# Mutating a minibinder against an archaeal response regulator

The target is a response regulator from Candidatus Woesearchaeota archaeon.

Target sequence: MDTKNQKKKVMVVDDEYAIRELIALTLEQEYDVIKAESGQDALNKIQNALNKINSAPDLIILDIMMPNMDGYQVCRLLKTNKETKMIPIIMLTAKHQNEDVRKAVDVEADEYITKPFEPEMLRKRVGAYFQLNTKIERRVFKYSKSIHYVKGRNENLLNYNH

Starting binder: SPTKEELEAVAEEQYREIKRVYGDNILDKDGNLIDSKDQVPEGQETPADFLIRKMRRLAFLGYTDDQLDFILDRVVELLRQ

Predicted complex (target, then binder):
Amino acid sequence: MDTKNQKKKVMVVDDEYAIRELIALTLEQEYDVIKAESGQDALNKIQNALNKINSAPDLIILDIMMPNMDGYQVCRLLKTNKETKMIPIIMLTAKHQNEDVRKAVDVEADEYITKPFEPEMLRKRVGAYFQLNTKIERRVFKYSKSIHYVKGRNENLLNYNH
Amino acid sequence: SPTKEELEAVAEEQYREIKRVYGDNILDKDGNLIDSKDQVPEGQETPADFLIRKMRRLAFLGYTDDQLDFILDRVVELLRQ
Repeated sequence: MDTKNQKKKVMVVDDEYAIRELIALTLEQEYDVIKAESGQDALNKIQNALNKINSAPDLIILDIMMPNMDGYQVCRLLKTNKETKMIPIIMLTAKHQNEDVRKAVDVEADEYITKPFEPEMLRKRVGAYFQLNTKIERRVFKYSKSIHYVKGRNENLLNYNH
Repeated sequence: SPTKEELEAVAEEQYREIKRVYGDNILDKDGNLIDSKDQVPEGQETPADFLIRKMRRLAFLGYTDDQLDFILDRVVELLRQ
């Protein structure tokens, strides 16, 4: 029953090399990690991925404080675009700033993580997110006619009762 | 912890939102949620994907699995009336 052969894809968007690499190293054992060094780099890579089968990120970890195009601008662009608005976004915020959390809610971010963070906590939060999201997808699809394999395989197979 | 009445109100809010966006184009002729991009205008989120996104938001706000089940089941019940 193991027809799923594709790791979930997590994009990490942060202009700070050390933080971007720390997150990538933390997650790469379990996920395919896509790194972006700026807001524009992220948008370019997402657009290219939309043109390819099974290449779009399943989750975006997005730093707020970036030059030129900050994380709020990136999140708003993604959440207003019909092709990307369903991709979950976890914002990285400066610690203990309620203003950043409120702004993340205003741009419809899905969650936030404060910096500094422990790598193990980040890994657990991402894992818990995917477990939750899988449960939600299963709940909704039991009211649907179509059967969906795990993203990236085959979408027109037999109905499942899961 | 929310009461059953509060969970029903949340479900009714989600129902009103999906009806506002999609009108009558939410279920197929057999009463199943539309989940194929071919069944909606190009580039538009399907009703199934809309509900997935709304349930994710509720989970983020702290609703439990059982509460999400209750809310979703109630939304679908309202849609099928």

All structures, and all judgments of stronger, weaker or unchanged binding, are computed rather than measured.

## p.Asn32Tyr + p.Asp49Ser

Binder loop residue Asn32 rests against target Ser144 and Lys145, and Asp49 in binder helix 2 meets target Met86. What consequence does p.Asn32Tyr + p.Asp49Ser have for binding?

Prediction: Essentially none in the model, so the starting design remains the baseline. Tyr32 keeps the same partners, while Ser49 only grazes Met86. The larger ring seems to find nothing extra to hold.

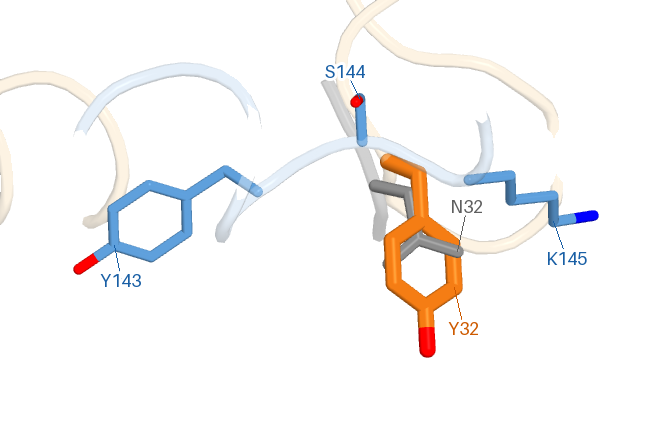
p.Asn32Tyr beside target Tyr143, Ser144 and Lys145, with the old side chain gray, the new one orange and target residues blue. The close-ups each come from a single predicted structure, whose polar contacts are dashed; some don't hold up in repeat predictions, and the text doesn't count them.

## p.Arg57Lys + p.Phe60Ala

In binder helix 2, Arg57 hydrogen-bonds to the backbone of target Ala109, and Phe60 lies against target Asp110 and Glu111. Does p.Arg57Lys + p.Phe60Ala strengthen the binder's hold?

Prediction: No, computed binding gets far weaker, and the baseline stays. The binder cannot be placed reliably. Losing the aromatic ring or the guanidinium group could be responsible.

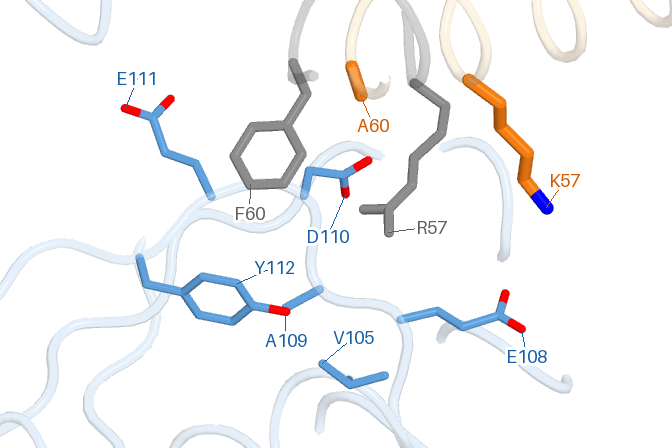
p.Arg57Lys + p.Phe60Ala near target Ala109, Asp110 and Glu111.

## p.Glu45Asn + p.Asp73Glu

Binder loop residue Glu45 touches target Lys85, and Asp73 in binder helix 3 hydrogen-bonds to target Tyr143. Should I prioritize p.Glu45Asn + p.Asp73Glu?

Prediction: No, keep the baseline; predicted binding falls. Asn45 hydrogen-bonds to the backbone of target Lys82, but Glu73 hardly meets Tyr143, and binder Arg57 loses its bond to target Ala109. Glutamate may be too long for the tyrosine bond, though neither mutation is tested alone.

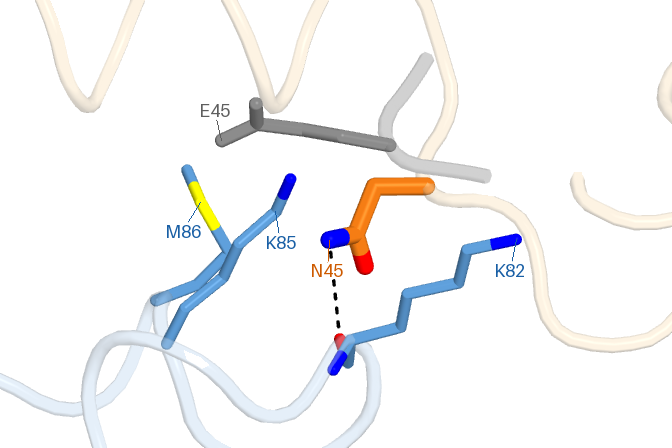
p.Glu45Asn with target Lys82, Lys85 and Met86.

## p.Leu72Ile

Leu72 in binder helix 3 sits against target Arg139, Val140 and Tyr143. What is your best estimate for p.Leu72Ile?

Prediction: It weakens binding, by this estimate, and is dropped. Isoleucine keeps those neighbours, but binder Asp28 and Asp30 lose their salt bridges to target Lys145, and binder Leu33 shifts its backbone hydrogen bond from target Tyr143 to Ser144. Branching closer to the backbone may nudge the binder out of register.

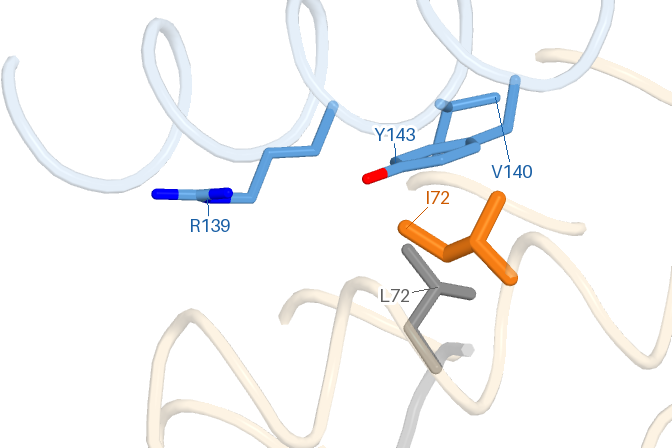
p.Leu72Ile among target Arg139, Val140 and Tyr143.

## p.Asp28Gln + p.Asp73Met

Binder loop residue Asp28 forms a salt bridge with target Lys145, while binder Asp73 hydrogen-bonds to target Tyr143. Does p.Asp28Gln + p.Asp73Met tighten or loosen the modelled complex?

Prediction: It loosens the modelled complex greatly and is not kept. No dependable arrangement emerges. Neutralizing both carboxylates plausibly removes polar anchors, but their separate importance is unknown.

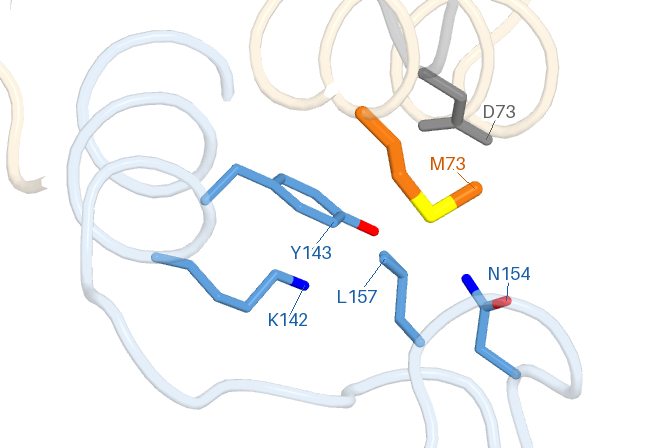
p.Asp73Met near target Lys142 and Tyr143.

## p.Ala48Phe

Ala48 in binder helix 2 just brushes target Val140 and Phe141. If I introduce p.Ala48Phe, what happens to binding?

Prediction: Expected binding decreases sharply, so alanine stays. The model finds no convincing placement for the variant. There is probably too little room for a ring, however hydrophobic the surroundings.

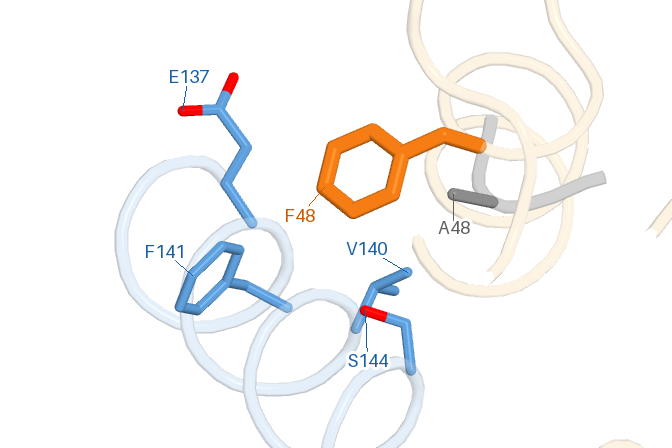
p.Ala48Phe facing target Val140 and Phe141.

## p.Asp35Ser + p.Glu42Gln

Binder loop residue Asp35 touches target Phe141 and hydrogen-bonds to target Ser144 and Ser146. Binder Glu42, also in a loop, has no lasting partner. What consequence does p.Asp35Ser + p.Glu42Gln have?

Prediction: Computed binding is about unchanged, and the baseline stands. Ser35 retains only Phe141, and Gln42 stays unengaged. The lost hydrogen bonds appear to contribute little, perhaps because water can replace them.

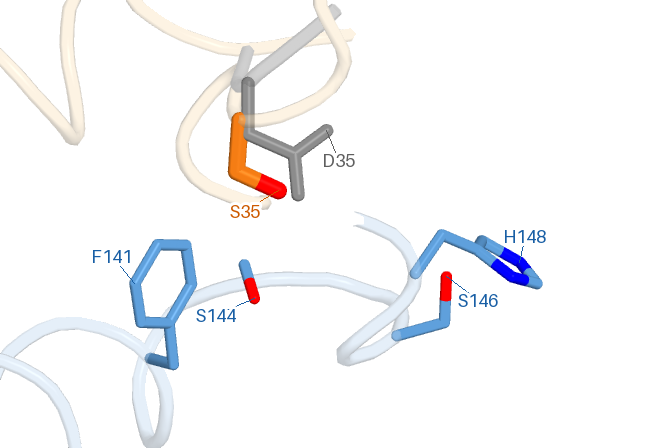
p.Asp35Ser beside target Phe141, Ser144 and Ser146.

## p.Gly43Glu + p.Asp65Trp

Binder loop residue Gly43 grazes target Lys82, and Asp65 in binder helix 3 forms salt bridges with target Lys135 and Arg139. Does p.Gly43Glu + p.Asp65Trp strengthen the hold?

Prediction: Yes, predicted binding strengthens, and this variant becomes the baseline. Trp65 lies against target Lys135, Ile136 and Arg139, while binder Asp73 picks up a salt bridge to Arg139. The indole probably suits the isoleucine and the nonpolar stems of the basic residues. Glu43 still only skims Lys82, but its charge could also help.

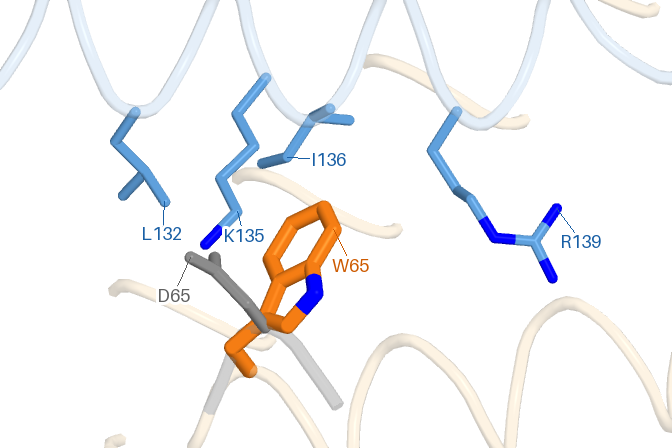
p.Asp65Trp with target Leu132, Lys135, Ile136 and Arg139.

## p.Phe60Arg

Binder Phe60 now contacts target Val105, Asp110, Glu111 and Tyr112. Should I prioritize p.Phe60Arg when choosing binders to make?

Prediction: No, set it aside; modelled binding falls. Arg60 hydrogen-bonds to the backbones of target Ala109 and Asp110 but gives up Val105 and Tyr112. Despite its acidic residues, this patch seems to prefer a flat nonpolar ring to a positive charge.

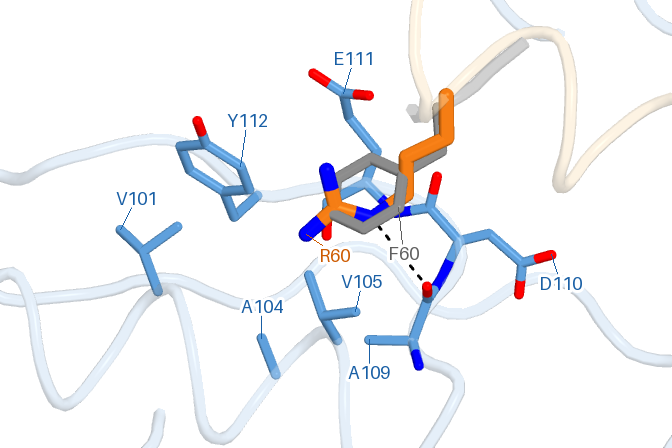
p.Phe60Arg among target Val105, Ala109, Asp110, Glu111 and Tyr112.

## p.Arg20Ala + p.Met55Arg

Arg20 in binder helix 1 makes no consistent target contact, and Met55 in helix 2 touches target Ile136. Would you estimate that p.Arg20Ala + p.Met55Arg strengthens, weakens or preserves binding?

Prediction: It strengthens binding, by this estimate, and both mutations join the baseline. Arg55 hydrogen-bonds to the Ile136 backbone and runs along target Ile136, Arg139 and Val140. A long stem with a hydrogen-bonding tip may explain the gain, although an indirect effect of Ala20 is possible.

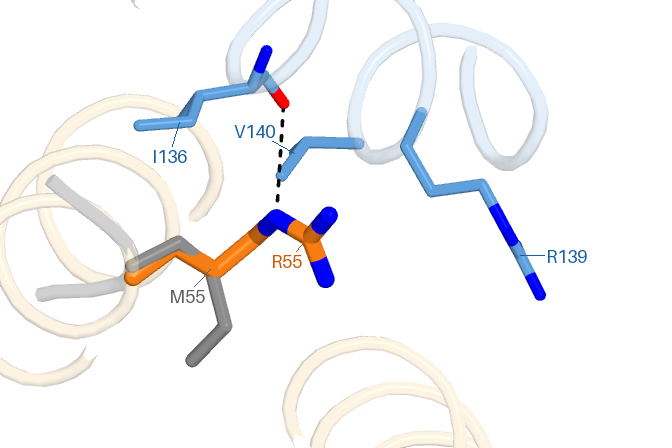
p.Met55Arg beside target Ile136, Arg139 and Val140.

## p.Glu43Gly + p.Phe60Val

Binder Glu43 skims target Lys82, and binder Phe60 covers target Val105, Asp110, Glu111 and Tyr112. Does p.Glu43Gly + p.Phe60Val tighten or loosen the complex?

Prediction: The modelled complex becomes much looser, so the baseline holds. Gly43 remains peripheral, and Val60 reaches only Asp110. Valine is probably too small to span the patch, though restoring glycine may add to the loss.

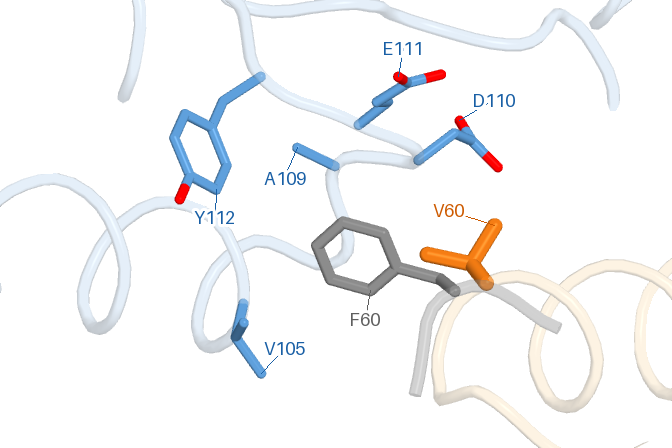
p.Phe60Val facing target Val105, Asp110, Glu111 and Tyr112.

## p.Glu43Ala + p.Gln44Asn

Binder loop residues Glu43 and Gln44 both lightly touch target Lys82. What happens if I introduce p.Glu43Ala + p.Gln44Asn?

Prediction: Computed binding decreases, and the variant is dropped. Ala43 has no stable partner, and Asn44 brushes target Lys82, Glu83 and Met86. Binder Asp49 and Arg56 lose their packing against Met86. Lost charge or a shifted loop might matter, but such faint contacts do not settle the cause.

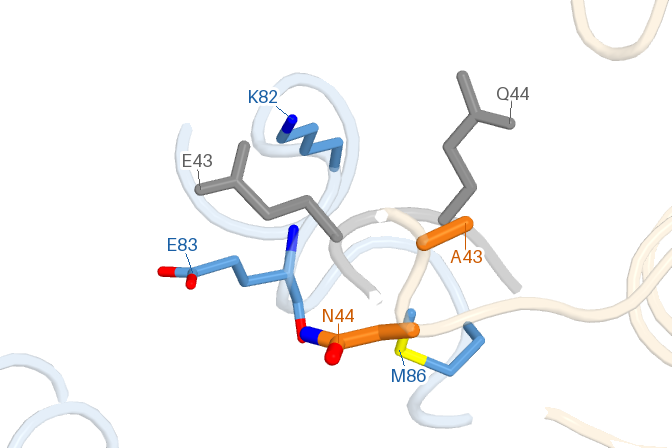
p.Glu43Ala + p.Gln44Asn near target Lys82, Glu83 and Met86, with the old binder overlaid on the new pose.

## p.Glu42Ala + p.Arg56Asp

Binder Glu42 grazes target Lys82. Arg56 in binder helix 2 touches target Met86 and Ile136, hydrogen-bonds to the Met86 backbone and forms a salt bridge with target Asp110. What consequence does p.Glu42Ala + p.Arg56Asp have?

Prediction: Expected binding becomes far weaker, with no trustworthy placement, and neither mutation is kept. The short, negative Asp56 would probably lose arginine's contacts and repel Asp110, although Ala42 may share the blame.

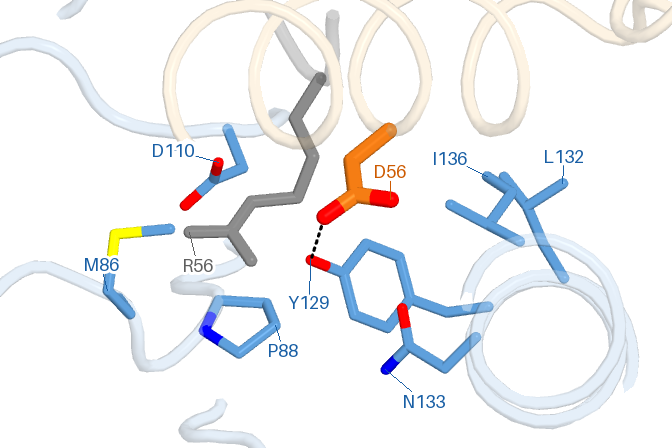
p.Arg56Asp among target Met86, Asp110, Asn133 and Ile136.

## p.Glu43Tyr + p.Val76Met

Binder Glu43 sits at the fringe of target Lys82, and Val76 in binder helix 3 rests on target Tyr143. Does p.Glu43Tyr + p.Val76Met strengthen binding?

Prediction: No, modelled binding gets weaker, leaving the baseline in place. Tyr43 finds no regular partner, while Met76 still meets Tyr143. Binder Asp49 and Arg56 again lose packing against target Met86, hinting that Glu43 helps position this region, though the longer methionine could also cost something.

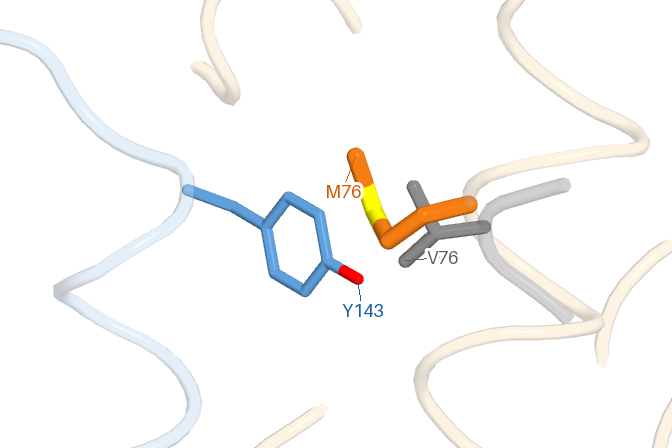
p.Val76Met against target Tyr143.

## p.Arg55Asp + p.Val76Trp

Binder Arg55 lies along target Ile136, Arg139 and Val140, bonding to the Ile136 backbone, and binder Val76 touches target Tyr143. Should I prioritize p.Arg55Asp + p.Val76Trp?

Prediction: No, stay with the baseline; predicted binding falls. Asp55 retains only its packing against Ile136, and Trp76 gains no partner beyond Tyr143. Aspartate cannot donate arginine's hydrogen bond, a likely cost, but tryptophan's bulk may contribute.

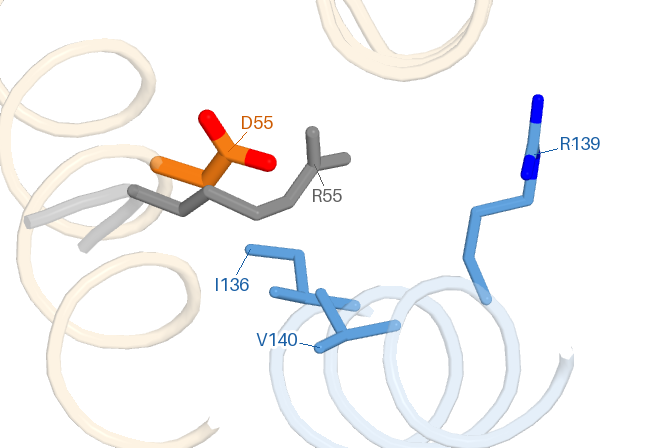
p.Arg55Asp with target Ile136, Arg139 and Val140.

## p.Glu45Asp

Binder Glu45 now both touches target Lys85 and forms a salt bridge with it. What is your best estimate for p.Glu45Asp?

Prediction: It strengthens binding, by this estimate, and enters the baseline. Asp45 still touches Lys85 but lacks the salt bridge, so local contacts do not explain the gain. Elsewhere, binder Arg56 gains a salt bridge with target Glu137, and binder Leu33 meets target Ser144. The shorter side chain may let the binder settle differently.

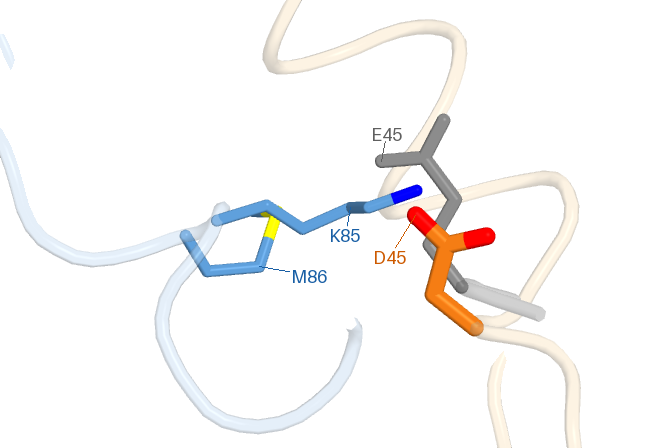
p.Glu45Asp beside target Lys85 and Met86.

## p.Arg20Ala + p.Gly43Glu + p.Glu45Asp + p.Met55Arg + p.Asp65Trp

The best design carries these five mutations. It has a confidently modelled interface and is predicted to bind far better than the starting binder.

Final sequence: SPTKEELEAVAEEQYREIKAVYGDNILDKDGNLIDSKDQVPEEQDTPADFLIRKRRRLAFLGYTWDQLDFILDRVVELLRQ

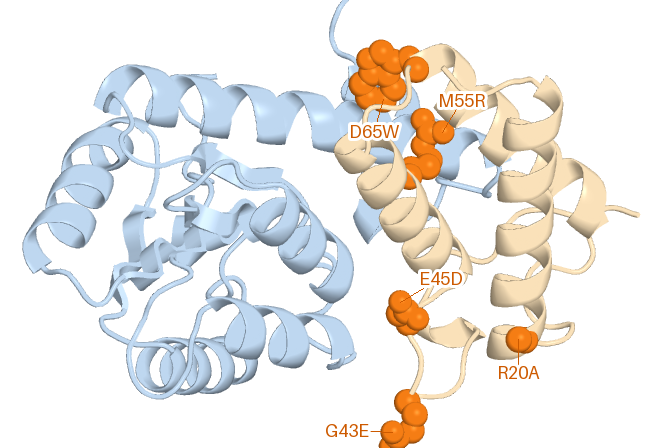
The whole final complex, with the target pale blue, the binder pale orange and side chains that differ from the start as orange spheres.

## What does this target want from a binder?

The predictions favor an aromatic ring at binder position 60, spanning target Val105 to Tyr112, and long hydrogen-bond donors at positions 55 and 56, where arginines reach the backbones of target Ile136 and Met86. Along the target helix from Leu132 to Tyr143, they favor binder Trp65, Leu72, Asp73 and a compact Val76. In the binder loop facing target Lys82 and Lys85, they favor Glu43 and Asp45.

They argue against bulk at binder position 48, isoleucine at 72, arginine or small residues at 60, aspartate at 55 or 56, and neutralizing Asp28 and Asp73 together. Binder positions 32, 35 and 49 tolerate the mutations tried. Only the preferences at 45, 48, 72 and, against arginine, 60 rest on single mutations; the others are inferred from pairs.